Reshaping a minibinder for the methyltransferase RlmB

The target is the 23S rRNA (guanosine-2'-O-)-methyltransferase RlmB of Streptomyces noursei, possibly a single domain of it: MEAADLLVAIPMAGQVESLNVGVAAGISMYELRTRMVLAMLTERIRGSLGRDLSLTGRLIRDAFDHAMREAAGLSSAQLIAMMVIAAEKRTSATELRLDLGVGSGELDALIAPLTERGWLTQDGDGYIPTPAGEQALAALWPIHQQIEQSLLADLSVDERTMLRQLLGRVQHNATALLRQR

The starting design is a 67-residue minibinder: DDDDDDDSRFFRRRLIRSSPFLYWIIKRWARENGLDEDYIRVDGDTLYFRDSDGNERSIPLDDLDAQ

In silico complex, binder last:
Amino acid sequence: MEAADLLVAIPMAGQVESLNVGVAAGISMYELRTRMVLAMLTERIRGSLGRDLSLTGRLIRDAFDHAMREAAGLSSAQLIAMMVIAAEKRTSATELRLDLGVGSGELDALIAPLTERGWLTQDGDGYIPTPAGEQALAALWPIHQQIEQSLLADLSVDERTMLRQLLGRVQHNATALLRQR
Amino acid sequence: DDDDDDDSRFFRRRLIRSSPFLYWIIKRWARENGLDEDYIRVDGDTLYFRDSDGNERSIPLDDLDAQ
């Protein structure tokens, strides 16, 4: 609830093609100052580039989660659990909780539908994948790639290359900060 | 020495949470090539691994996605 909301209420739309000199000059100067003020306030409201990256990551996760629910009827968290179990060939419940960052009750809820589908079986205090589960992951990979391509569709090859490099540098710096004690 | 093991564990956990399909693909690739799965690590856009002779090697992550 800031002055920016009041300024947004003022702008007038239009193309300046045929106005008398005095009216055109007044309208143009008013619009220019209003646009400059809105641009400055928008930059302040947007906050840091770090926040923009965080929002982008959440939106991308939500897009993958939506696609995986449609393709497999499972959440992204459930599919992540399946991928880790398949990658490790056996994962204890304790290690899986740490890898996923979830509590024991939450883990049980994630795992139950995977077991019901026959994609994994319980083995002592852990889980192992079945051939059906590994085949299901292989079938989901092309769908994951289609979503990836859709996310990048409006970026040129050069833009994708630069974006990957820039993200890599930011990730490297973030990792370095996490190692500092 | 211990720093290398800690780096691999740290990157593995971060990769699992951020790019789990990639993690699964990397582990499959390593297994198919007879590589030491515990020595595999990611730094930026590069995958590092140890070949059968014990030499550290690397490939771009994009090469894995091209498959």

The site is mostly helical. The binder's helix 2 lies against a largely nonpolar target surface that includes I80, M83, A87 and W141, while helix 1 reaches the target's D99 and R179. The structures and all effects on binding are computational predictions, not experimental measurements. Each mutant is built from and compared with the reference, the best design so far.

What happens with R12->S in helix 1, K27->T in helix 2 and D43->L in strand 1? The mutant ranks lower, and its position on the target is uncertain. In the reference, binder K27 rests on target A87 and forms a salt bridge with E88, while the other two residues contribute little contact. Losing that charge pair may matter, but it is not tested alone.

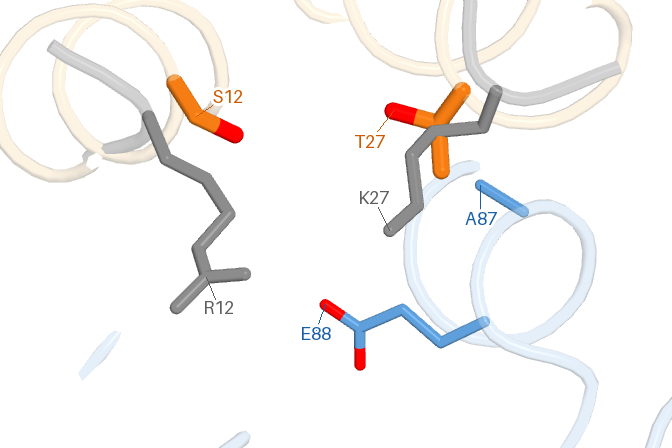
K27->T and R12->S near target A87 and E88, with old side chains gray, new ones orange and target residues blue. In every panel, a dashed line is a polar contact in that particular model; only those that persist from model to model count as bonds in the text.

Does I26->V in helix 2 make a difference? Predicted binding is essentially unchanged, and isoleucine stays. Neither side chain keeps in touch with the target, so trimming one carbon plausibly costs little, although binder F10 slips off target T175.

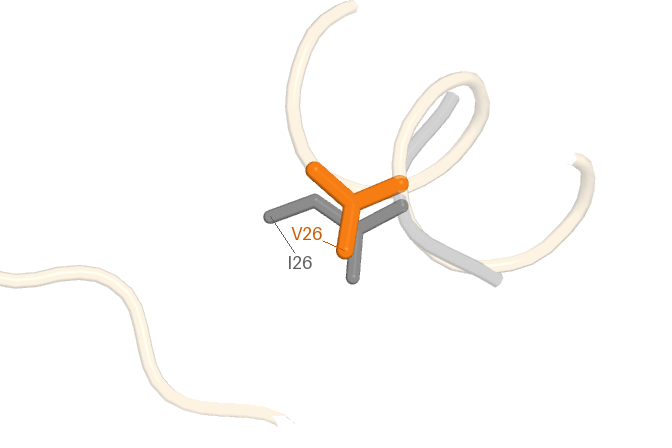
I26->V, with no target residue near enough to draw.

What about Y23->F, also in helix 2? This mutant ranks higher and becomes the reference. Tyrosine lay against target A87 and E88, hydrogen bonding to the latter, whereas phenylalanine settles on V84 and A87. Without its hydroxyl, the ring seems to suit this nonpolar patch well enough to give up a hydrogen bond.

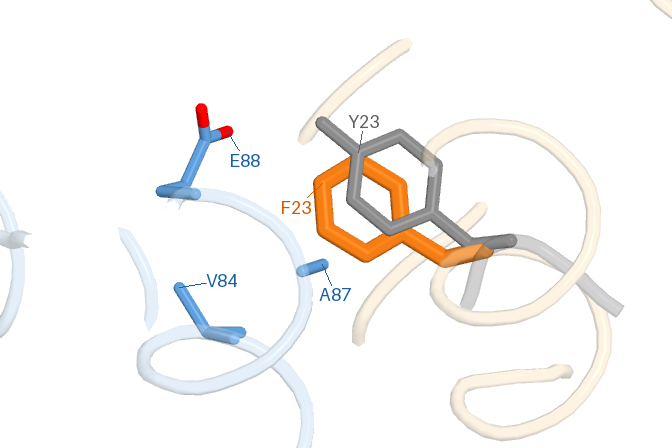
Y23->F beside target V84, A87 and E88.

How does R17->Q in helix 1 fare with F21->W and F23->Y in helix 2? It ranks about level, so the reference stands. Glutamine loses arginine's hydrogen bonds to the target backbone at L98 and D99. Tryptophan trades target M68 for L137 and hydrogen bonds to H144, while tyrosine regains its bond to target E88 without leaving V84. Gains and losses may cancel.

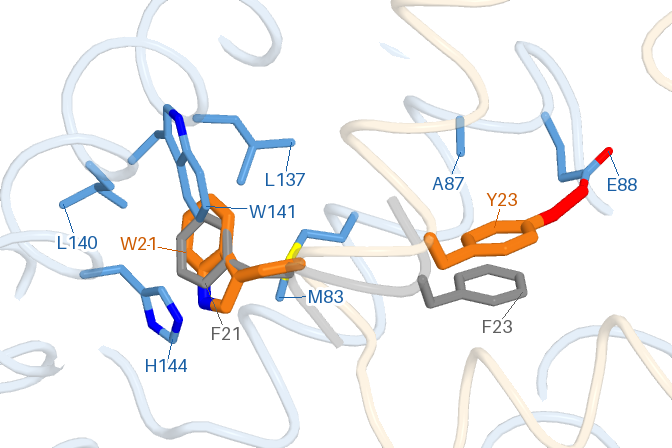
F21->W and F23->Y among target M83, E88, L137, W141 and H144.

And F21->Y and F23->A, with D45->E in a loop? Predicted binding is sharply reduced, and no reliable complex emerges. Binder F21 had nestled among target M68, M83, L140, W141 and H144, and binder D45 had leaned on target R164. Burying a hydroxyl at position 21 could be costly, as could stripping the ring from position 23.

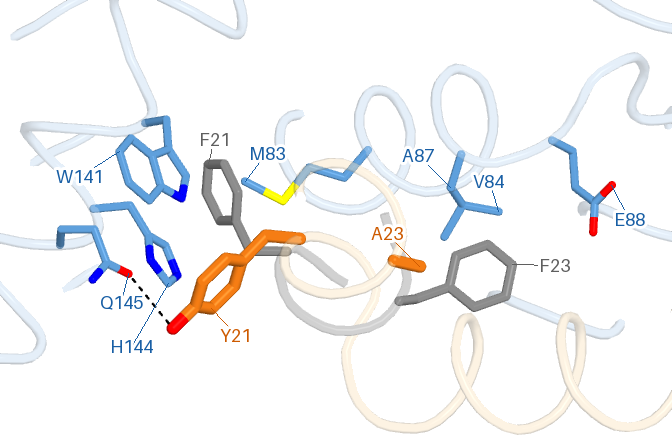
F21->Y and F23->A with target M83, V84, A87, W141 and H144.

What comes of W24->I, K27->W and R31->V, along one face of helix 2? The mutant ranks far lower and cannot be placed with confidence. All three original residues met target A87, with binder K27 also pairing with target E88 and binder R31 bonding to the target backbone. The nonpolar replacements cannot supply those polar links, which may explain part of the drop.

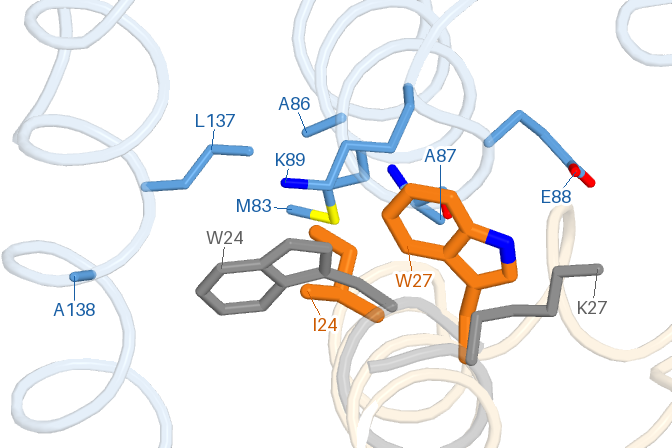
W24->I and K27->W laid onto the earlier design's pose, near target A86, A87, E88, L137 and A138.

What if W24->Y and R28->E in helix 2 join the loop replacements S19->D and D45->N? Predicted binding is improved, and all four carry forward. The smaller ring at position 24 keeps target A86 and A87 but exchanges L137 and A138 for M83. Binder D19 grazes target H144, binder N45 stays on target R164, and position 28 has no lasting partner. Elsewhere, binder F11 gains target T175 and R179, and binder D43 hydrogen bonds to target H172. No single replacement can take the credit.

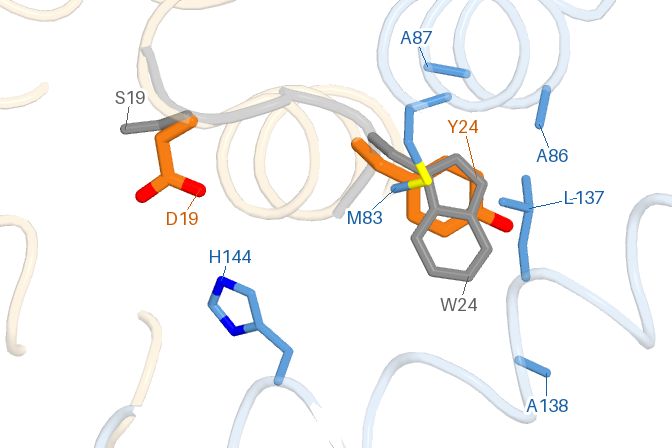
W24->Y and S19->D near target M83, A86, A87, L137, A138 and H144.

How does the loop take N45->W? The ranking hardly moves, and asparagine stays. Tryptophan lies on target R164 just as asparagine did, so its bulk finds no new partner, and binder D43 loses some packing against target H172.

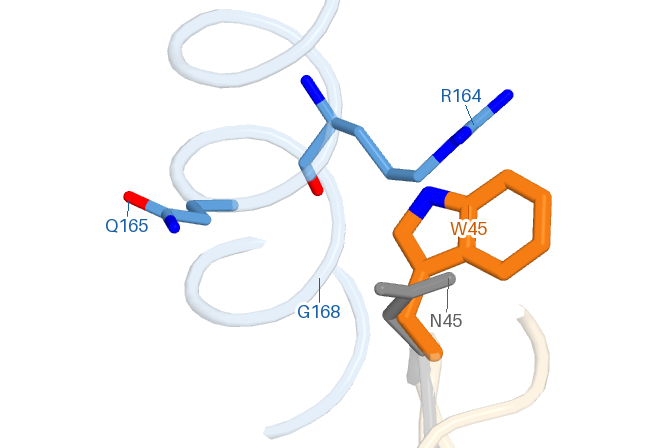
N45->W beside target R164, Q165 and G168.

What does D7->E do in helix 1? It leaves predicted binding about the same and is not kept. Aspartate paired with target R179 and R181, while the longer glutamate pairs only with R179. The second salt bridge apparently adds little.

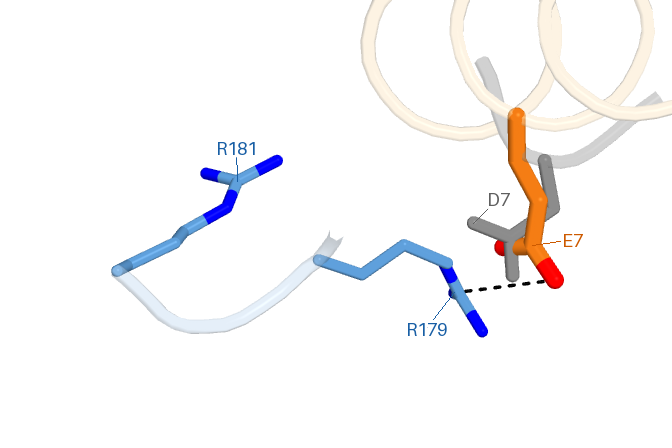
D7->E with target R179 and R181.

What if D7->E comes with F11->W in helix 1 and A30->L in helix 2? This combination ranks higher and is the new reference. Binder E7 keeps the salt bridge to target R179, but tryptophan only brushes target T175 and R179, where phenylalanine sat more closely. Position 30 stays clear of the target. These contacts do not explain the gain.

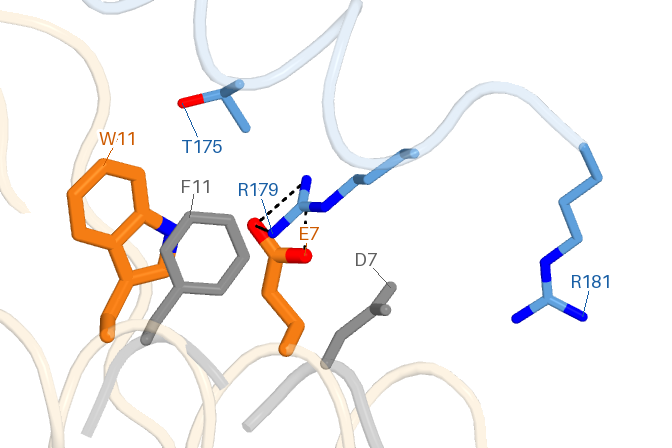
F11->W and D7->E near target T175, R179 and R181.

What follows from the reversals D19->S, E28->R and N45->D, plus L61->F in helix 3? Predicted binding is roughly unchanged, and the reference holds. The mutant gives up two links present in the reference, a salt bridge from binder E28 to target K89 and a hydrogen bond from binder N45 to target R164. Position 61 remains off the interface. Since binder Y24 is retained, it may have driven the earlier gain, though it is never tested alone.

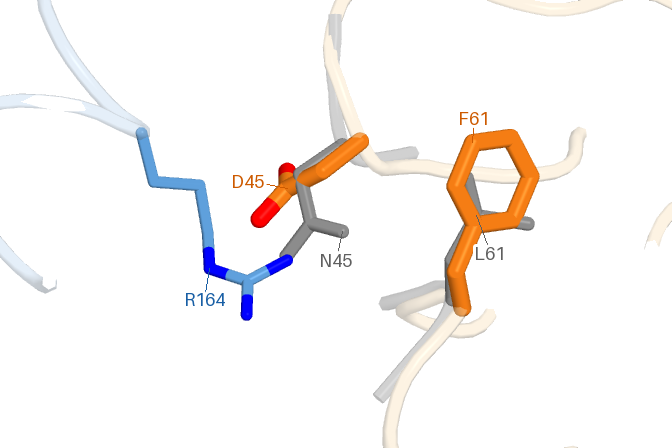
N45->D and L61->F, with target R164.

How about E7->Y and W11->D in helix 1, with P20->F at the start of helix 2? The mutant ranks much lower. Both helix 1 replacements still reach target R179, tyrosine by packing and aspartate by a salt bridge. Phenylalanine keeps proline's contacts with target I80 and M83 but misses L79, and binder I16 and F21 lose target I80 and L79, respectively. A large ring in place of compact proline may pry its neighbours away.

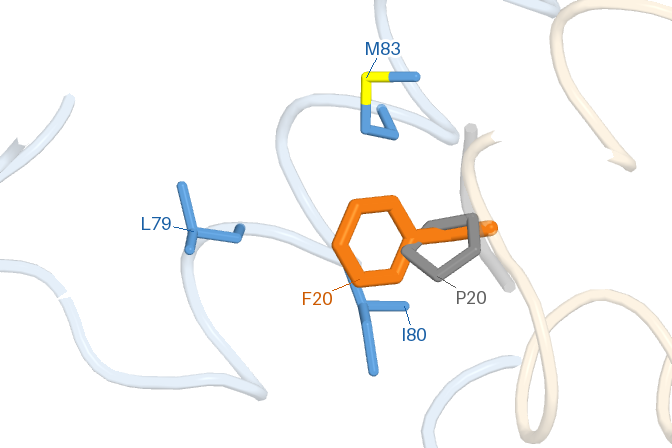
P20->F against target L79, I80 and M83.

What is the effect of removing three acids, through E7->S, D43->G and, in helix 3, D62->S? There is little change in rank, and none is adopted. Salt bridges to target R179 and R164 disappear, as does the hydrogen bond to H172. These links look dispensable, although new contacts may compensate: binder W11 meets target T175, and the backbone of binder S18 bonds to target R61.

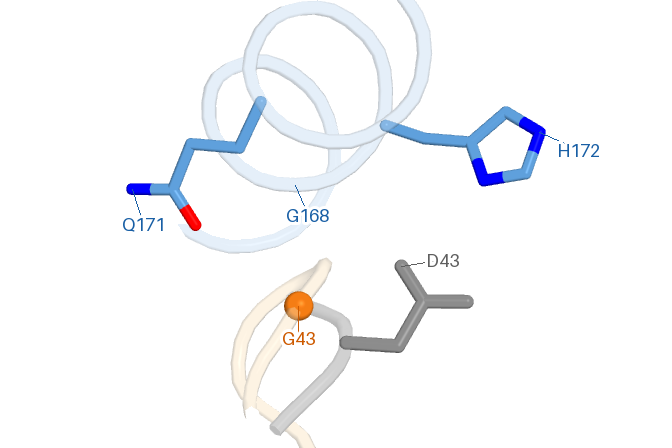
D43->G near target G168, Q171 and H172.

Where do D19->Y, K27->W and D43->T lead? Predicted binding is greatly reduced. Tryptophan lies on target A87 and E88 and bonds to the A87 backbone, but it cannot replace lysine's salt bridge. Tyrosine finds no stable partner, and threonine loses the bond to target H172. Since the previous mutant tolerated losing that bond, the missing charge at position 27 is a reasonable suspect.

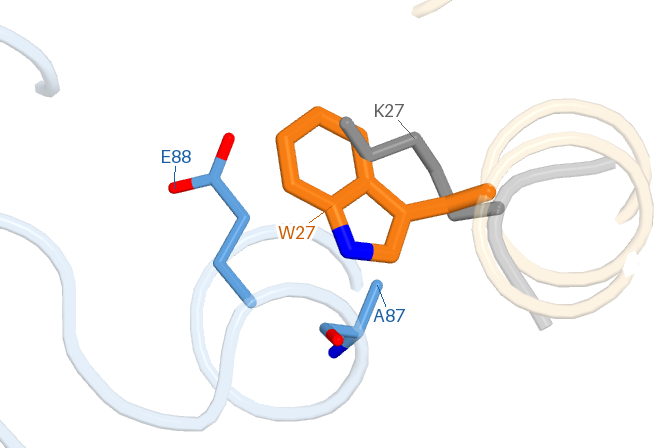
K27->W beside target A87 and E88.

What about R12->Y and R14->V in helix 1, together with F21->I and N45->Q? This mutant ranks far below the reference. Binder R12 had come to form salt bridges with target E88 and D99, and tyrosine offers only a hydrogen bond to E88. Binder K27 loses its salt bridge too. Isoleucine keeps target M83, W141 and H144 but falls short of M68, L79 and L140. Valine drops a faint contact with target L178, and glutamine loses the hydrogen bond to target R164. Lost charge pairing and an underfilled pocket are both plausible causes.

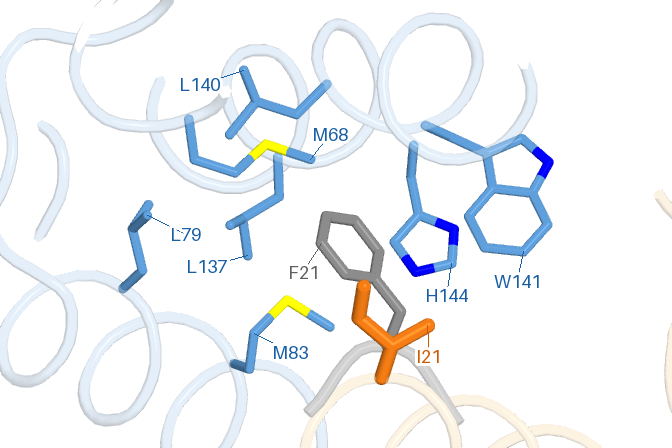
F21->I among target M68, L79, M83, L140, W141 and H144.

How does the design respond to P20->W, F21->Y and I25->G in helix 2, plus N45->D? Predicted binding is strongly reduced, with no dependable bound arrangement. The helix replacements alter the residues covering target L79, I80, M83 and W141. Glycine removes the side chain that rested on target W141 and tends to destabilize helices, while the two larger residues may crowd the interface.

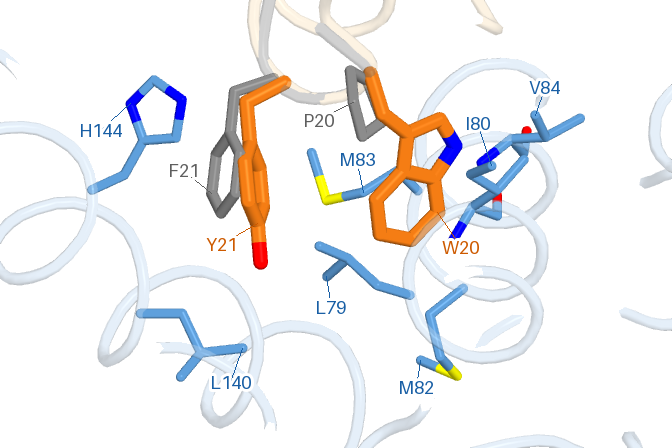
F21->Y and P20->W laid onto the earlier design's pose, near target L79, I80, M83, L140 and H144.

What do R17->E, Y24->F and R31->N do together? They rank far lower. Phenylalanine preserves tyrosine's contacts with target M83, A86 and A87. The arginines, however, had hydrogen bonded to the target backbone at D99 and A87, and neither replacement does so. Those losses seem the likelier cause, perhaps worsened by placing glutamate near the target's acidic D99.

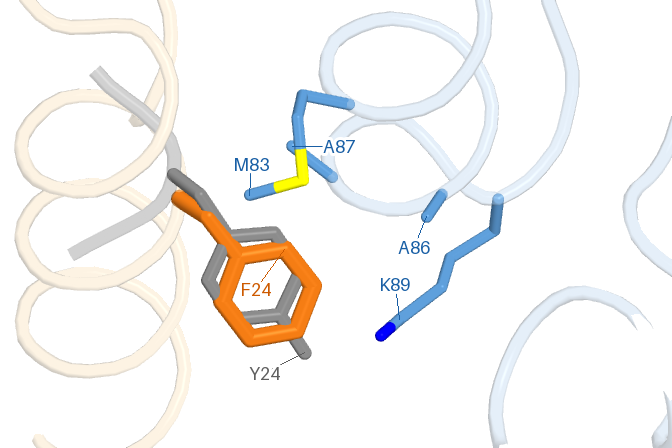
Y24->F with target M83, A86, A87 and K89.

And D5->E in helix 1, D43->M in strand 1 and I59->T in strand 3? Predicted binding is improved, and the mutant becomes the reference. Methionine exchanges aspartate's hydrogen bond for packing along target Q171 and H172, while positions 5 and 59 make no lasting contact. Binder R9, W11 and D19 also gain interactions with target L98, T175 and H144, respectively. The long, flexible methionine may fit this surface well, but its contribution is not isolated.

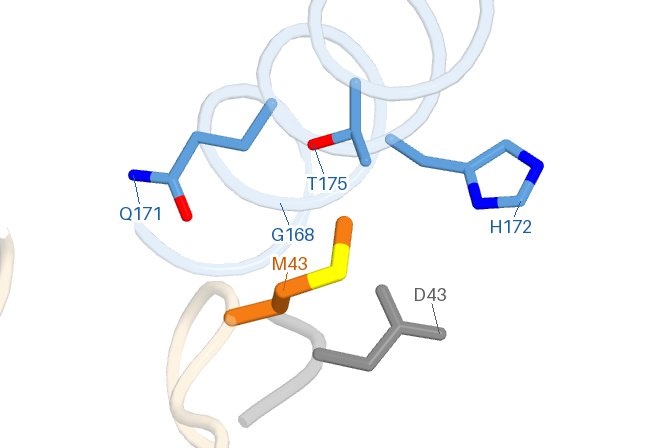
D43->M near target G168, Q171, H172 and T175.

That mutant is the best overall, ranking far higher than the start with a confidently predicted interface. It carries D5->E, D7->E, F11->W, S19->D, Y23->F, W24->Y, R28->E, A30->L, D43->M, D45->N and I59->T.

Its sequence is: DDDDEDESRFWRRRLIRSDPFLFYIIKEWLRENGLDEDYIRVMGNTLYFRDSDGNERSTPLDDLDAQ

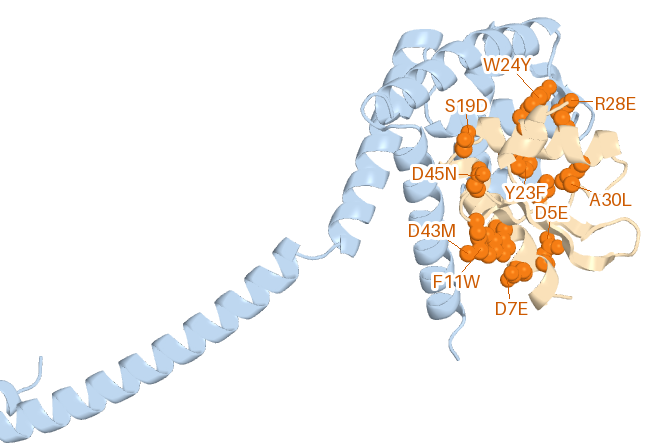
The whole final complex, with the target pale blue, the binder pale orange and side chains that differ from the start as orange spheres.

For this target, the predictions favor a closely fitted, largely nonpolar face on the binder's helix 2. That means compact proline at 20, a large ring such as phenylalanine at 21 for the pocket around target M83 and W141, phenylalanine at 23 over target V84 and A87, tyrosine at 24 and isoleucine at 25. Of the gains, only Y23->F is traced to a single replacement.

Around that face, they favor long, positive side chains: binder R12 and K27 to pair with target E88, and binder R17 and R31 to hydrogen bond to the target backbone. Methionine appears to suit binder position 43, while positions 7 and 45 tolerate variety. The changes to avoid, all inferred from combined replacements, are bulk at 20, isoleucine or tyrosine at 21, stripping the side chains at 23 to 25, and removing the positive residues that border them.